Target, a VOC family protein from Puniceicoccales (possibly one domain of it): MKNLKAVIPVIHSTNIEVSLQYYCEGLGFTKEWDYCQGEGTERVTYVGLQLEGIWIHLSSFSGDGVTGSVTAFAVSDVDALFSKFQSNKIEVGLEPCDQSWGNREMYLNDPDGNHLRFIQEK

Starting binder, a 117-residue nanobody: QVQLVESGGGLVQPGGSLRLSCAASRSLSDFVLVGWYRQAPGKERESVASHFLAYNIDYADSVKGRFTISRDNAKNTVYLQMNSLKPEDTAVYYCTTRDYTGPGRSWGQGTQVTVSS

Predicted structure:
């Protein structure tokens, strides 16, 4: 019986509202839940996001890492994803291109400088 | 899908104590959040105590210093120790959980706490 249930990247955000616009409106993630710390505050400090059943979390907690992380997503069609991101006016740092190691890859930077890589195995 | 069963509610005088229990049908390690909400007659449901990510505990200002959330992972049970109870703590108390991966939030049926002088 397997003990591991999932892997969930936790991406550090310095401004959850800005990150939500980027990941949800820009990249197409769905915010499935959020967490607000402190009585009487509406300020969200942590969120659960998913896209096509793949989960990530965004955290502004000081103990949940630092900006500048790298998260790689294995994808079936990186060019289709690029077209969707362009239509949503997402700035793409490395447009889909073939790499010498056999993949076709696209790279983004989120608002906090975290790196997102979308990798299509060829 | 999780079933949550609360117990430990009842009638108590001001200044008294109660301990609420919430038995979960799954391991507490499945949940990014376990917590307690309450709803008084005619009021909206409000957060009382939350245990988020197993290390971040938060309380409503109105209960800080009087209420303590805790958990027993071996028994899949969450507790709320309520001390120095006041009439304004009268409410139905609900246990709640949220999965690490999943859109749903689960709620128990609630347990009545009545603080009456």
């Amino acid at each position: 019986m397997k003990n591991l249930k999932a892997v969930i990247p936790v991406i550090h955000s310095t401004n959850i509202e800005v990150s939500l616009q980027y990941y949800c409106e820009g990249l197409g993630f769905t915010k499935e839940w959020d967490y607000c710390q402190g009585e009487g505050t509406e300020r969200v400090t942590y969120v659960g996001l998913q896209l096509e059943g793949i989960w990530i979390h965004l955290s502004s907690f000081s103990g949940d890492g630092v900006t500048g992380s790298v998260t790689a997503f294995a994808v079936s069609d990186v060019d289709a994803l690029f077209s969707k991101f362009q239509s949503n006016k997402i700035e793409v740092g490395l447009e889909p291109c073939d790499q010498s190691w056999g993949n076709r890859e696209m790279y983004l930077n989120d608002p906090d400088g975290n790196h997102l890589r979308f990798i299509q195995e060829k | 899908q999780v079933q949550l069963v609360e117990s430990g509610g009842g009638l108590v005088q001001p200044g008294g104590s109660l301990r609420l229990s919430c038995a979960a049908s799954r391991s507490l390690s499945d949940f990014v959040l376990v917590g307690w909400y309450r709803q008084a007659p005619g009021k909206e449901r409000e957060s009382v105590a939350s245990h988020f990510l197993a290390y971040n505990i938060d309380y409503a200002d109105s209960v800080k210093g009087r209420f303590t959330i805790s958990r027993d992972n071996a028994k899949n049970t969450v507790y709320l120790q309520m001390n120095s109870l006041k009439p304004e703590d009268t409410a139905v108390y609900y246990c709640t959980t949220r999965d690490y991966t999943g859109p749903g939030r689960s709620w128990g049926q609630g347990t009545q706490v009545t603080v009456s002088s």

Both chains are numbered sequentially, so nanobody positions do not follow an antibody numbering scheme. All structures and binding effects described here were computed, and none was measured.

The site combined strand residues of the target (E32, W33, D34, Y35, Y46, W55 and H57) with loop residues (K5, A6, I8, Q37, G38, E39, F61 and D64), giving a surface rich in aromatic and acidic side chains. In the starting model, the binder's CDR1 lay against target K5, W33 and Y35. CDR2 covered target W33, Y35, Y46 and F61 and reached Q37, G38 and D64, while CDR3 met target I8, E32, W33, W55 and H57.

At each step, a script introduced mutations into the baseline, meaning the best binder so far, and the variant was compared with it. Mutations always came in groups, so their individual effects could only be inferred.

## Step 1: D58N+Y100S

D58N+Y100S was predicted to bind much more weakly than the starting design. In CDR2, binder D58 had rested against target Q37 and G38 and hydrogen-bonded to the G38 backbone. In CDR3, Y100 had lain against target I8, with a backbone hydrogen bond to H57. The variant could not be placed reliably on the target, so its contacts were unknown. Asparagine removed a charge and serine an entire ring, which may have left target I8 uncovered. The starting design remained the baseline.

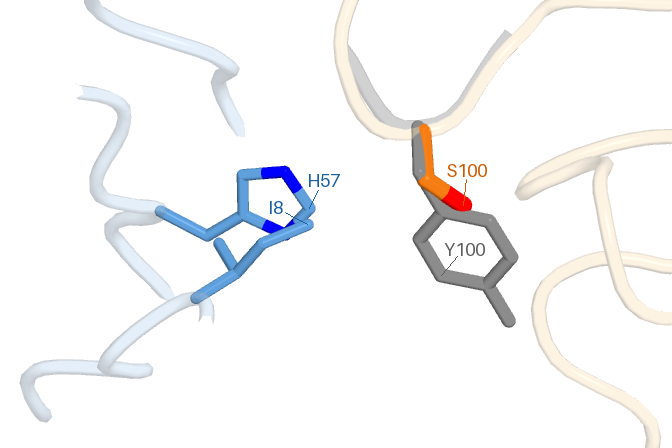
Y100S near target I8 and H57, with the old side chain in gray, the new one in orange and target residues in blue. Only one of the repeated predictions is pictured each time, with dashes for its possible hydrogen bonds; some don't hold up in repeat predictions, and the text doesn't count them.

## Step 2: D30S+S50G+F52K

With D30S+S50G+F52K, computed binding went down sharply, and the baseline was kept. Binder D30 in CDR1 had formed a salt bridge with target K5. In CDR2, S50 had hydrogen-bonded to target Y35, and F52 had sat among target W33, Y35, Y46 and F61. No dependable model of the complex emerged. The mutations removed the charge and the hydroxyl behind those polar bonds and put a charged side chain at an aromatic patch, any of which could have been costly.

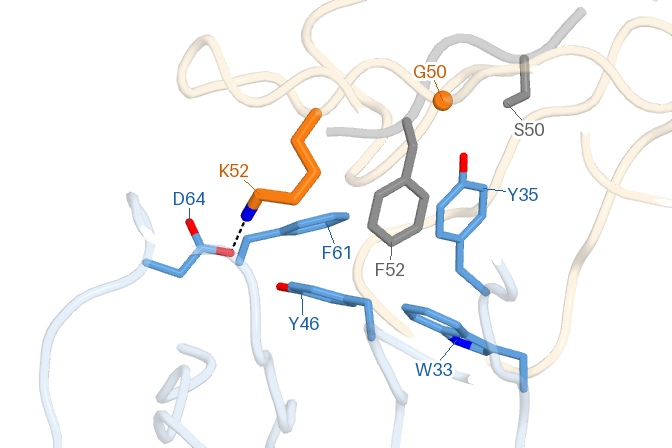
F52K and S50G with target W33, Y35, Y46, F61 and D64.

## Step 3: V32Y+Y100R+T101P

V32Y+Y100R+T101P scored far below the baseline and was discarded. Binder V32 in CDR1 had touched target W33, while Y100 and T101 in CDR3 had shared target I8, with T101 also reaching W55. The variant's position on the target was uncertain. Arginine is a poor match for an aliphatic surface such as I8, and proline restricts the backbone and lacks an amide hydrogen, so the CDR3 loop may no longer have fitted.

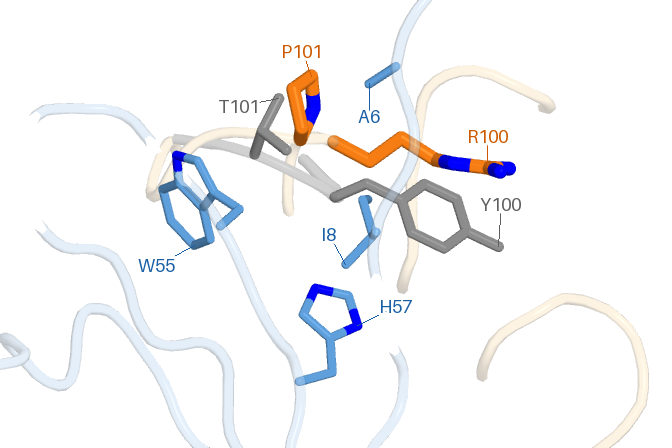
Y100R and T101P near target A6, I8, W55 and H57, with the variant laid onto the earlier design's pose.

## Step 4: R98L+T101M

R98L+T101M, both in CDR3, was predicted to improve binding and became the baseline. Binder L98 lay against target W33 as arginine had, but without a charge. M101 kept threonine's contacts with target I8 and W55 and extended to A6. Both new side chains were nonpolar, which plausibly suited these partners.

Elsewhere, binder G104 gained a backbone-to-backbone hydrogen bond with target E32. Packing was lost between binder F52 and target W33, binder D61 and target E39, and binder P103 and target E32.

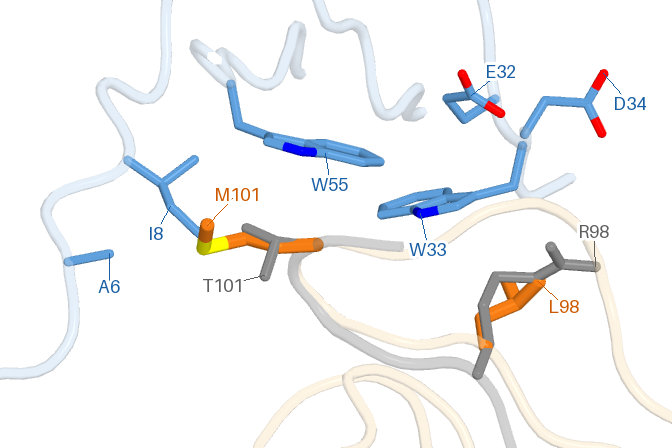
T101M and R98L with target A6, I8, E32, W33, D34 and W55.

## Step 5: L33I+G104A

The predicted effect of L33I+G104A was negative, and neither mutation was kept. Binder L33 in CDR1 had leaned on target Y35, and G104 in CDR3 had made the backbone bond to target E32. Although both changes were chemically modest, the variant had no well-defined placement. Isoleucine branches closer to the backbone than leucine and may have met Y35 less well, but the contacts offered no firm explanation.

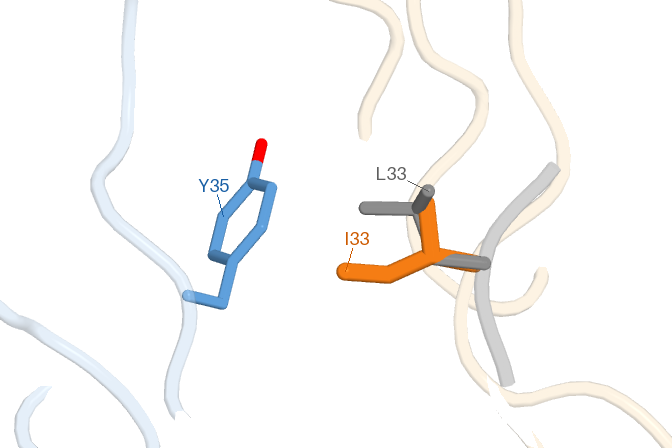
L33I beside target Y35.

## Step 6: F52D+N56Y+G104H

F52D+N56Y+G104H was predicted to impair binding severely, leaving the baseline unchanged. Binder F52 had been in contact with target Y35, Y46 and F61, its CDR2 neighbour N56 had only grazed F61, and G104 had bonded to the target E32 backbone. The new complex was too uncertain to interpret. Aspartate at 52 was a likely liability, since burying a carboxylate against aromatic rings costs it its hydration, though the added bulk at 56 and 104 could also have contributed.

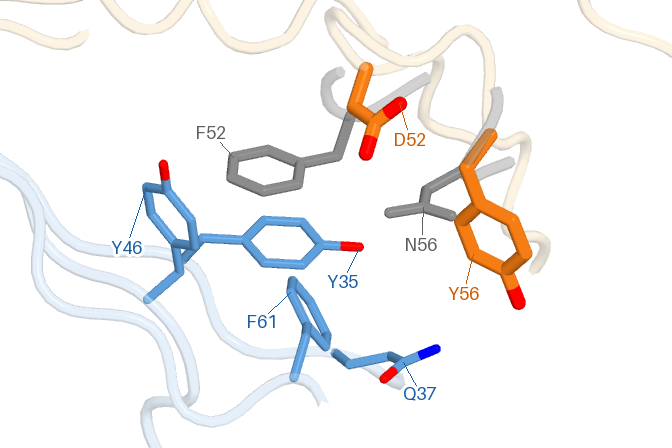
N56Y and F52D near target Y35, Q37, Y46 and F61, with the variant laid onto the earlier design's pose.

## Step 7: Y55K+D99H+G102M

Computed binding went up with Y55K+D99H+G102M, and all three mutations were carried forward. Binder Y55 in CDR2 had by then no steady contact with the target, whereas K55 lay against target F61 and formed a salt bridge with D64. Lysine can serve both partners, with a hydrocarbon stem for the ring and a positive tip for the acid.

In CDR3, H99 kept the backbone hydrogen bond to target W33 while removing a negative charge near an acidic strand. G102 had only brushed target E32, W33 and W55, but M102 made a backbone hydrogen bond to W33. Binder P103 also regained its contact with target E32.

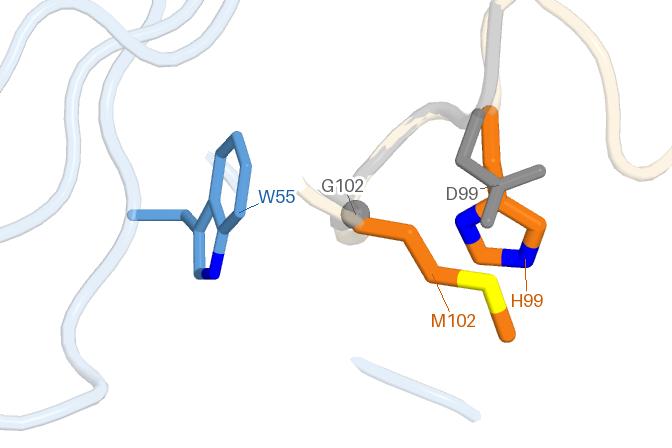
G102M and D99H with target W55.

## Step 8: F52W+H99N+P103A

F52W+H99N+P103A scored far below the new baseline and was dropped. The binder residues replaced had engaged target Y35, Y46 and F61 (F52), W33 (H99, through its backbone) and E32 (P103). No trustworthy arrangement was found for the variant. Tryptophan may have been too large for the aromatic patch, and the loss of proline may have loosened CDR3.

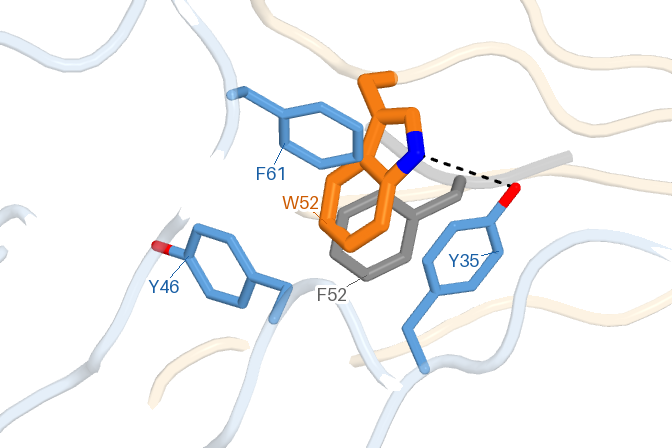
F52W with target Y35, Y46 and F61.

## Step 9: F52M+K55Y+P103N

For F52M+K55Y+P103N, the predicted effect was strongly negative, and the baseline stood. Binder M52 still reached target Y35, Y46 and F61, and N103 still touched target E32. Y55 contacted and hydrogen-bonded to target D64, but lysine's salt bridge and its contact with F61 were gone. Binder L53 also lost target Y46, and binder D58 lost a hydrogen bond it had been making to target Y35. The missing charge pair may have mattered, although these changes did not clearly account for so large a fall.

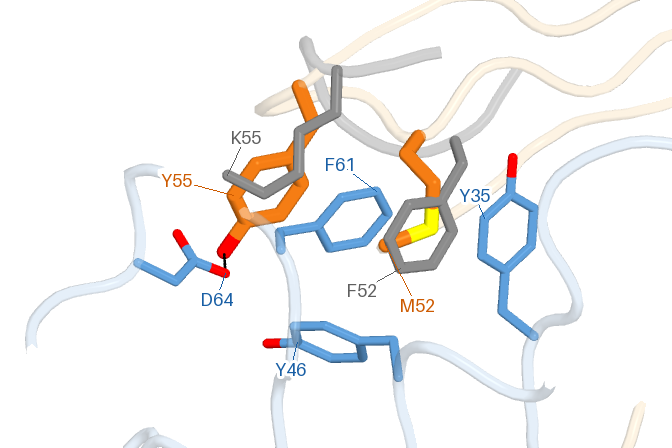
F52M and K55Y with target Y35, Y46, F61 and D64.

## Step 10: F52L+L98M

The F52L+L98M variant was predicted to bind more weakly and was not adopted. Binder L52 kept target Y35 and F61 but no longer reached Y46, and binder D58 lost its hydrogen bond to Y35. M98 retained target W33 and added D34. Poorer coverage of the aromatic patch may have outweighed that addition, since a nonpolar side chain usually gains little from touching an aspartate.

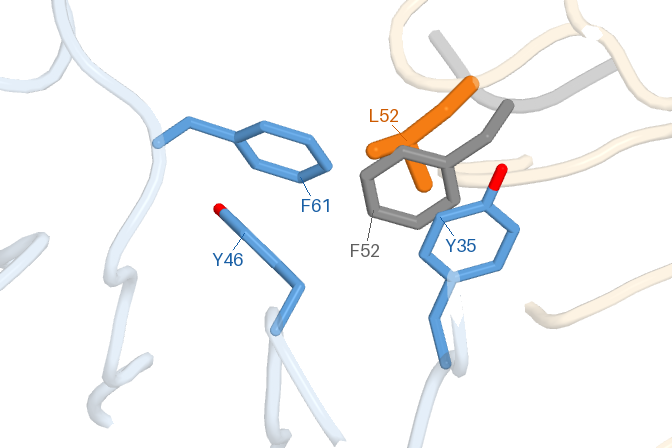
F52L with target Y35, Y46 and F61.

## Step 11: S50N+F52V+G104R

S50N+F52V+G104R scored below the baseline, which was retained. Binder S50 had been only marginally in contact with target Y35, and N50 found no steady partner. The short V52 kept target Y35 but lost Y46 and F61, a loss that a new contact between binder V32 and Y46 apparently did not offset. R104 preserved the backbone bond to target E32, so that bond did not require glycine.

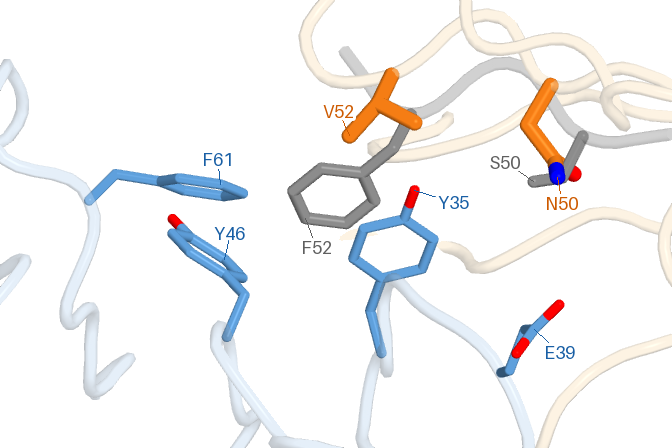
F52V and S50N with target Y35, E39, Y46 and F61.

## Step 12: K55Y+Y100T+P103M

Computed binding went down steeply with K55Y+Y100T+P103M, and the variant was set aside. Binder K55 had engaged target F61 and D64, and P103 had touched target E32. Y100 had covered target I8 and H57 as well as bonding to H57 through its backbone. The model gave no clear placement. As in steps 1 and 3, this coincided with loss of the ring at 100, although the positive charge at 55 and the proline were removed too.

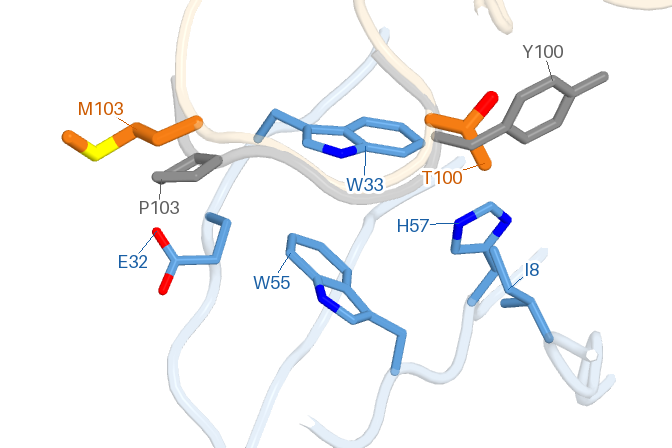
Y100T and P103M with target I8, E32, W33, W55 and H57.

## Step 13: F52W+L98F+M101L

F52W+L98F+M101L was predicted to impair binding greatly and was rejected. Binder F52 had met target Y35, Y46 and F61, L98 had met W33, and M101 had met A6, I8 and W55. All three replacements were hydrophobic, yet the variant could not be positioned with confidence. Shape therefore seemed to matter as well as polarity, with the larger side chains at 52 and 98 possibly crowding the target's rings.

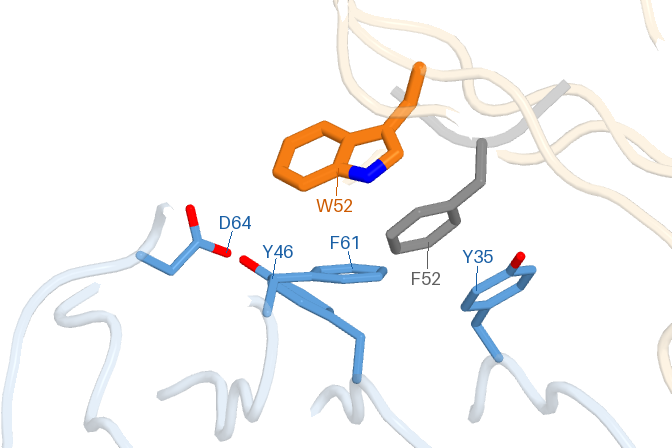
F52W with target Y35, Y46, F61 and D64.

## Step 14: F52M+M101N+R105Y

F52M+M101N+R105Y was predicted to bind more tightly and replaced the baseline. Binder M52 stayed against target Y35 and Y46 but not F61. N101 gave up target A6 and I8, kept its contact with W55 and added a backbone hydrogen bond to that residue, while binder Y100 extended to A6. In CDR3, R105 had lacked a steady partner, whereas Y105 hydrogen-bonded to the backbone of target D34. A hydrogen bond to target Y35 was gained by binder S50 and lost by binder D58.

The new CDR3 bonds were a plausible source of the gain. M52 had also appeared in the much lower-scoring variant of step 9, so it could not be credited alone.

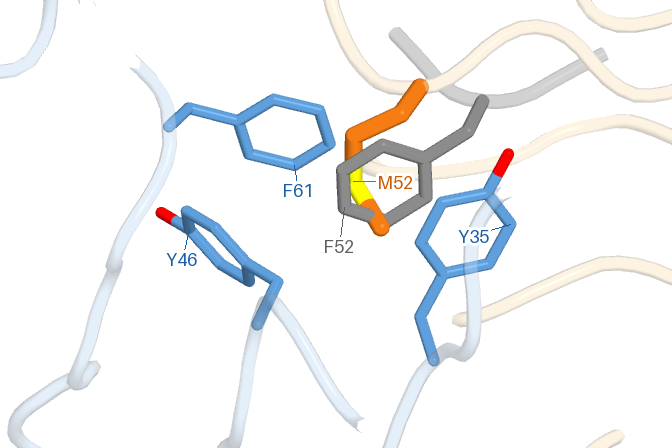
F52M with target Y35, Y46 and F61.

## Step 15: M52F+K55Y

M52F+K55Y, which restored two starting residues in CDR2, scored below the baseline and was not kept. Binder F52 recovered target F61 alongside Y35 and Y46. Y55 touched and hydrogen-bonded to target D64, in place of lysine's salt bridge and F61 contact. Binder N56 gained hydrogen bonds to target Y35 and Q37 and packed against Q37, while binder S50 lost its bond to Y35. The added contacts did not compensate, which again suggested that the charge pair with D64 was valuable.

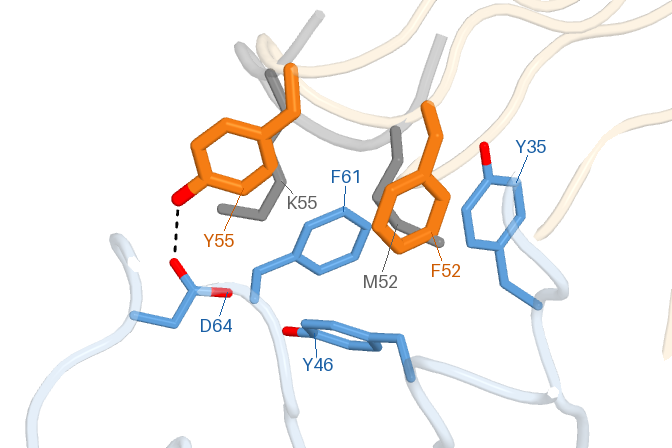
M52F and K55Y with target Y35, Y46, F61 and D64.

## Step 16: L98I+M102Y+P103I

The predicted effect of L98I+M102Y+P103I was strongly negative, so the baseline held. Binder L98 had rested on target W33, M102 had bonded to W33 through its backbone, and P103 had touched target E32. The variant's binding mode was unresolved. Two beta-branched residues and a bulky ring may have distorted the part of CDR3 that ran along this target strand.

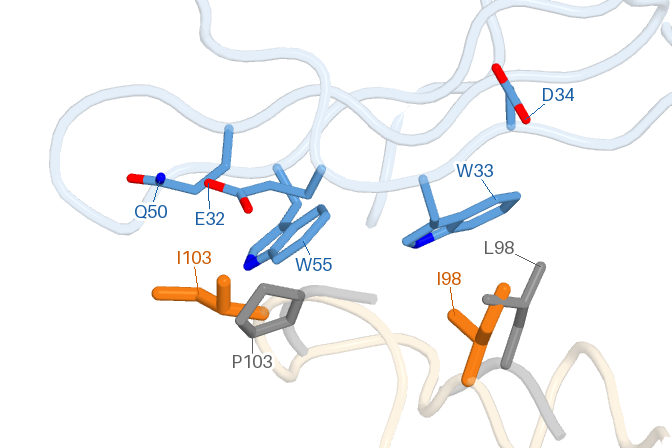
P103I and L98I with target E32, W33, D34, Q50 and W55.

## The resulting design

The best design overall came from step 14 and differed from the start by F52M+Y55K+R98L+D99H+T101N+G102M+R105Y. It was predicted to bind much more tightly than the starting nanobody, with moderate confidence in the modelled interface.

Its sequence: QVQLVESGGGLVQPGGSLRLSCAASRSLSDFVLVGWYRQAPGKERESVASHMLAKNIDYADSVKGRFTISRDNAKNTVYLQMNSLKPEDTAVYYCTTLHYNMPGYSWGQGTQVTVSS

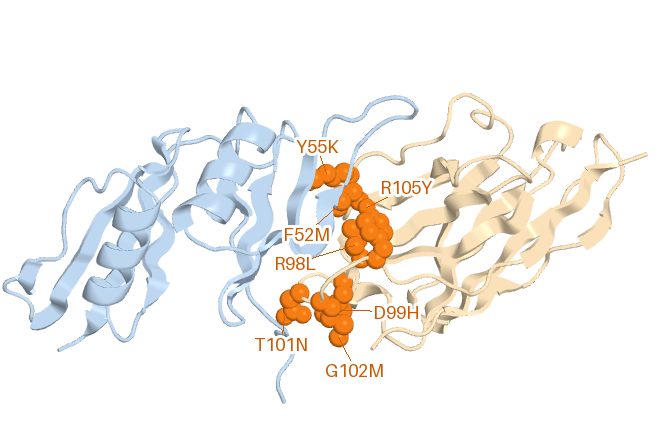
The whole final complex, with the target in pale blue, the binder in pale orange and side chains that differ from the start as orange spheres.

The predictions favored a CDR3 held to the target's strands largely by hydrogen bonds involving the backbone. Binder H99 and M102 bonded to target W33, Y100 to H57, N101 to W55, G104 to E32 and Y105 to D34. The preferred side chains were leucine at 98 against target W33, tyrosine at 100 over target A6 and I8, and proline at 103 beside target E32. Position 101 accommodated either methionine or asparagine against target W55.

In CDR2, the models favored methionine or phenylalanine at 52 against target Y35 and Y46, and lysine at 55 for target F61 and D64. The best design also kept the salt bridge from binder D30 to target K5, nonpolar V32 and L33 against target W33 and Y35, and hydrogen bonds from binder S50 to target Y35 and binder D58 to target G38. Binder E46 and D61 remained near the like-charged target E39, and changes there were not tested.

With the caveat that no mutation was tested alone, the predictions argued against charged residues, tryptophan or shorter aliphatic side chains at binder position 52, against returning K55 to tyrosine, and against replacing L98, Y100, P103 or G104.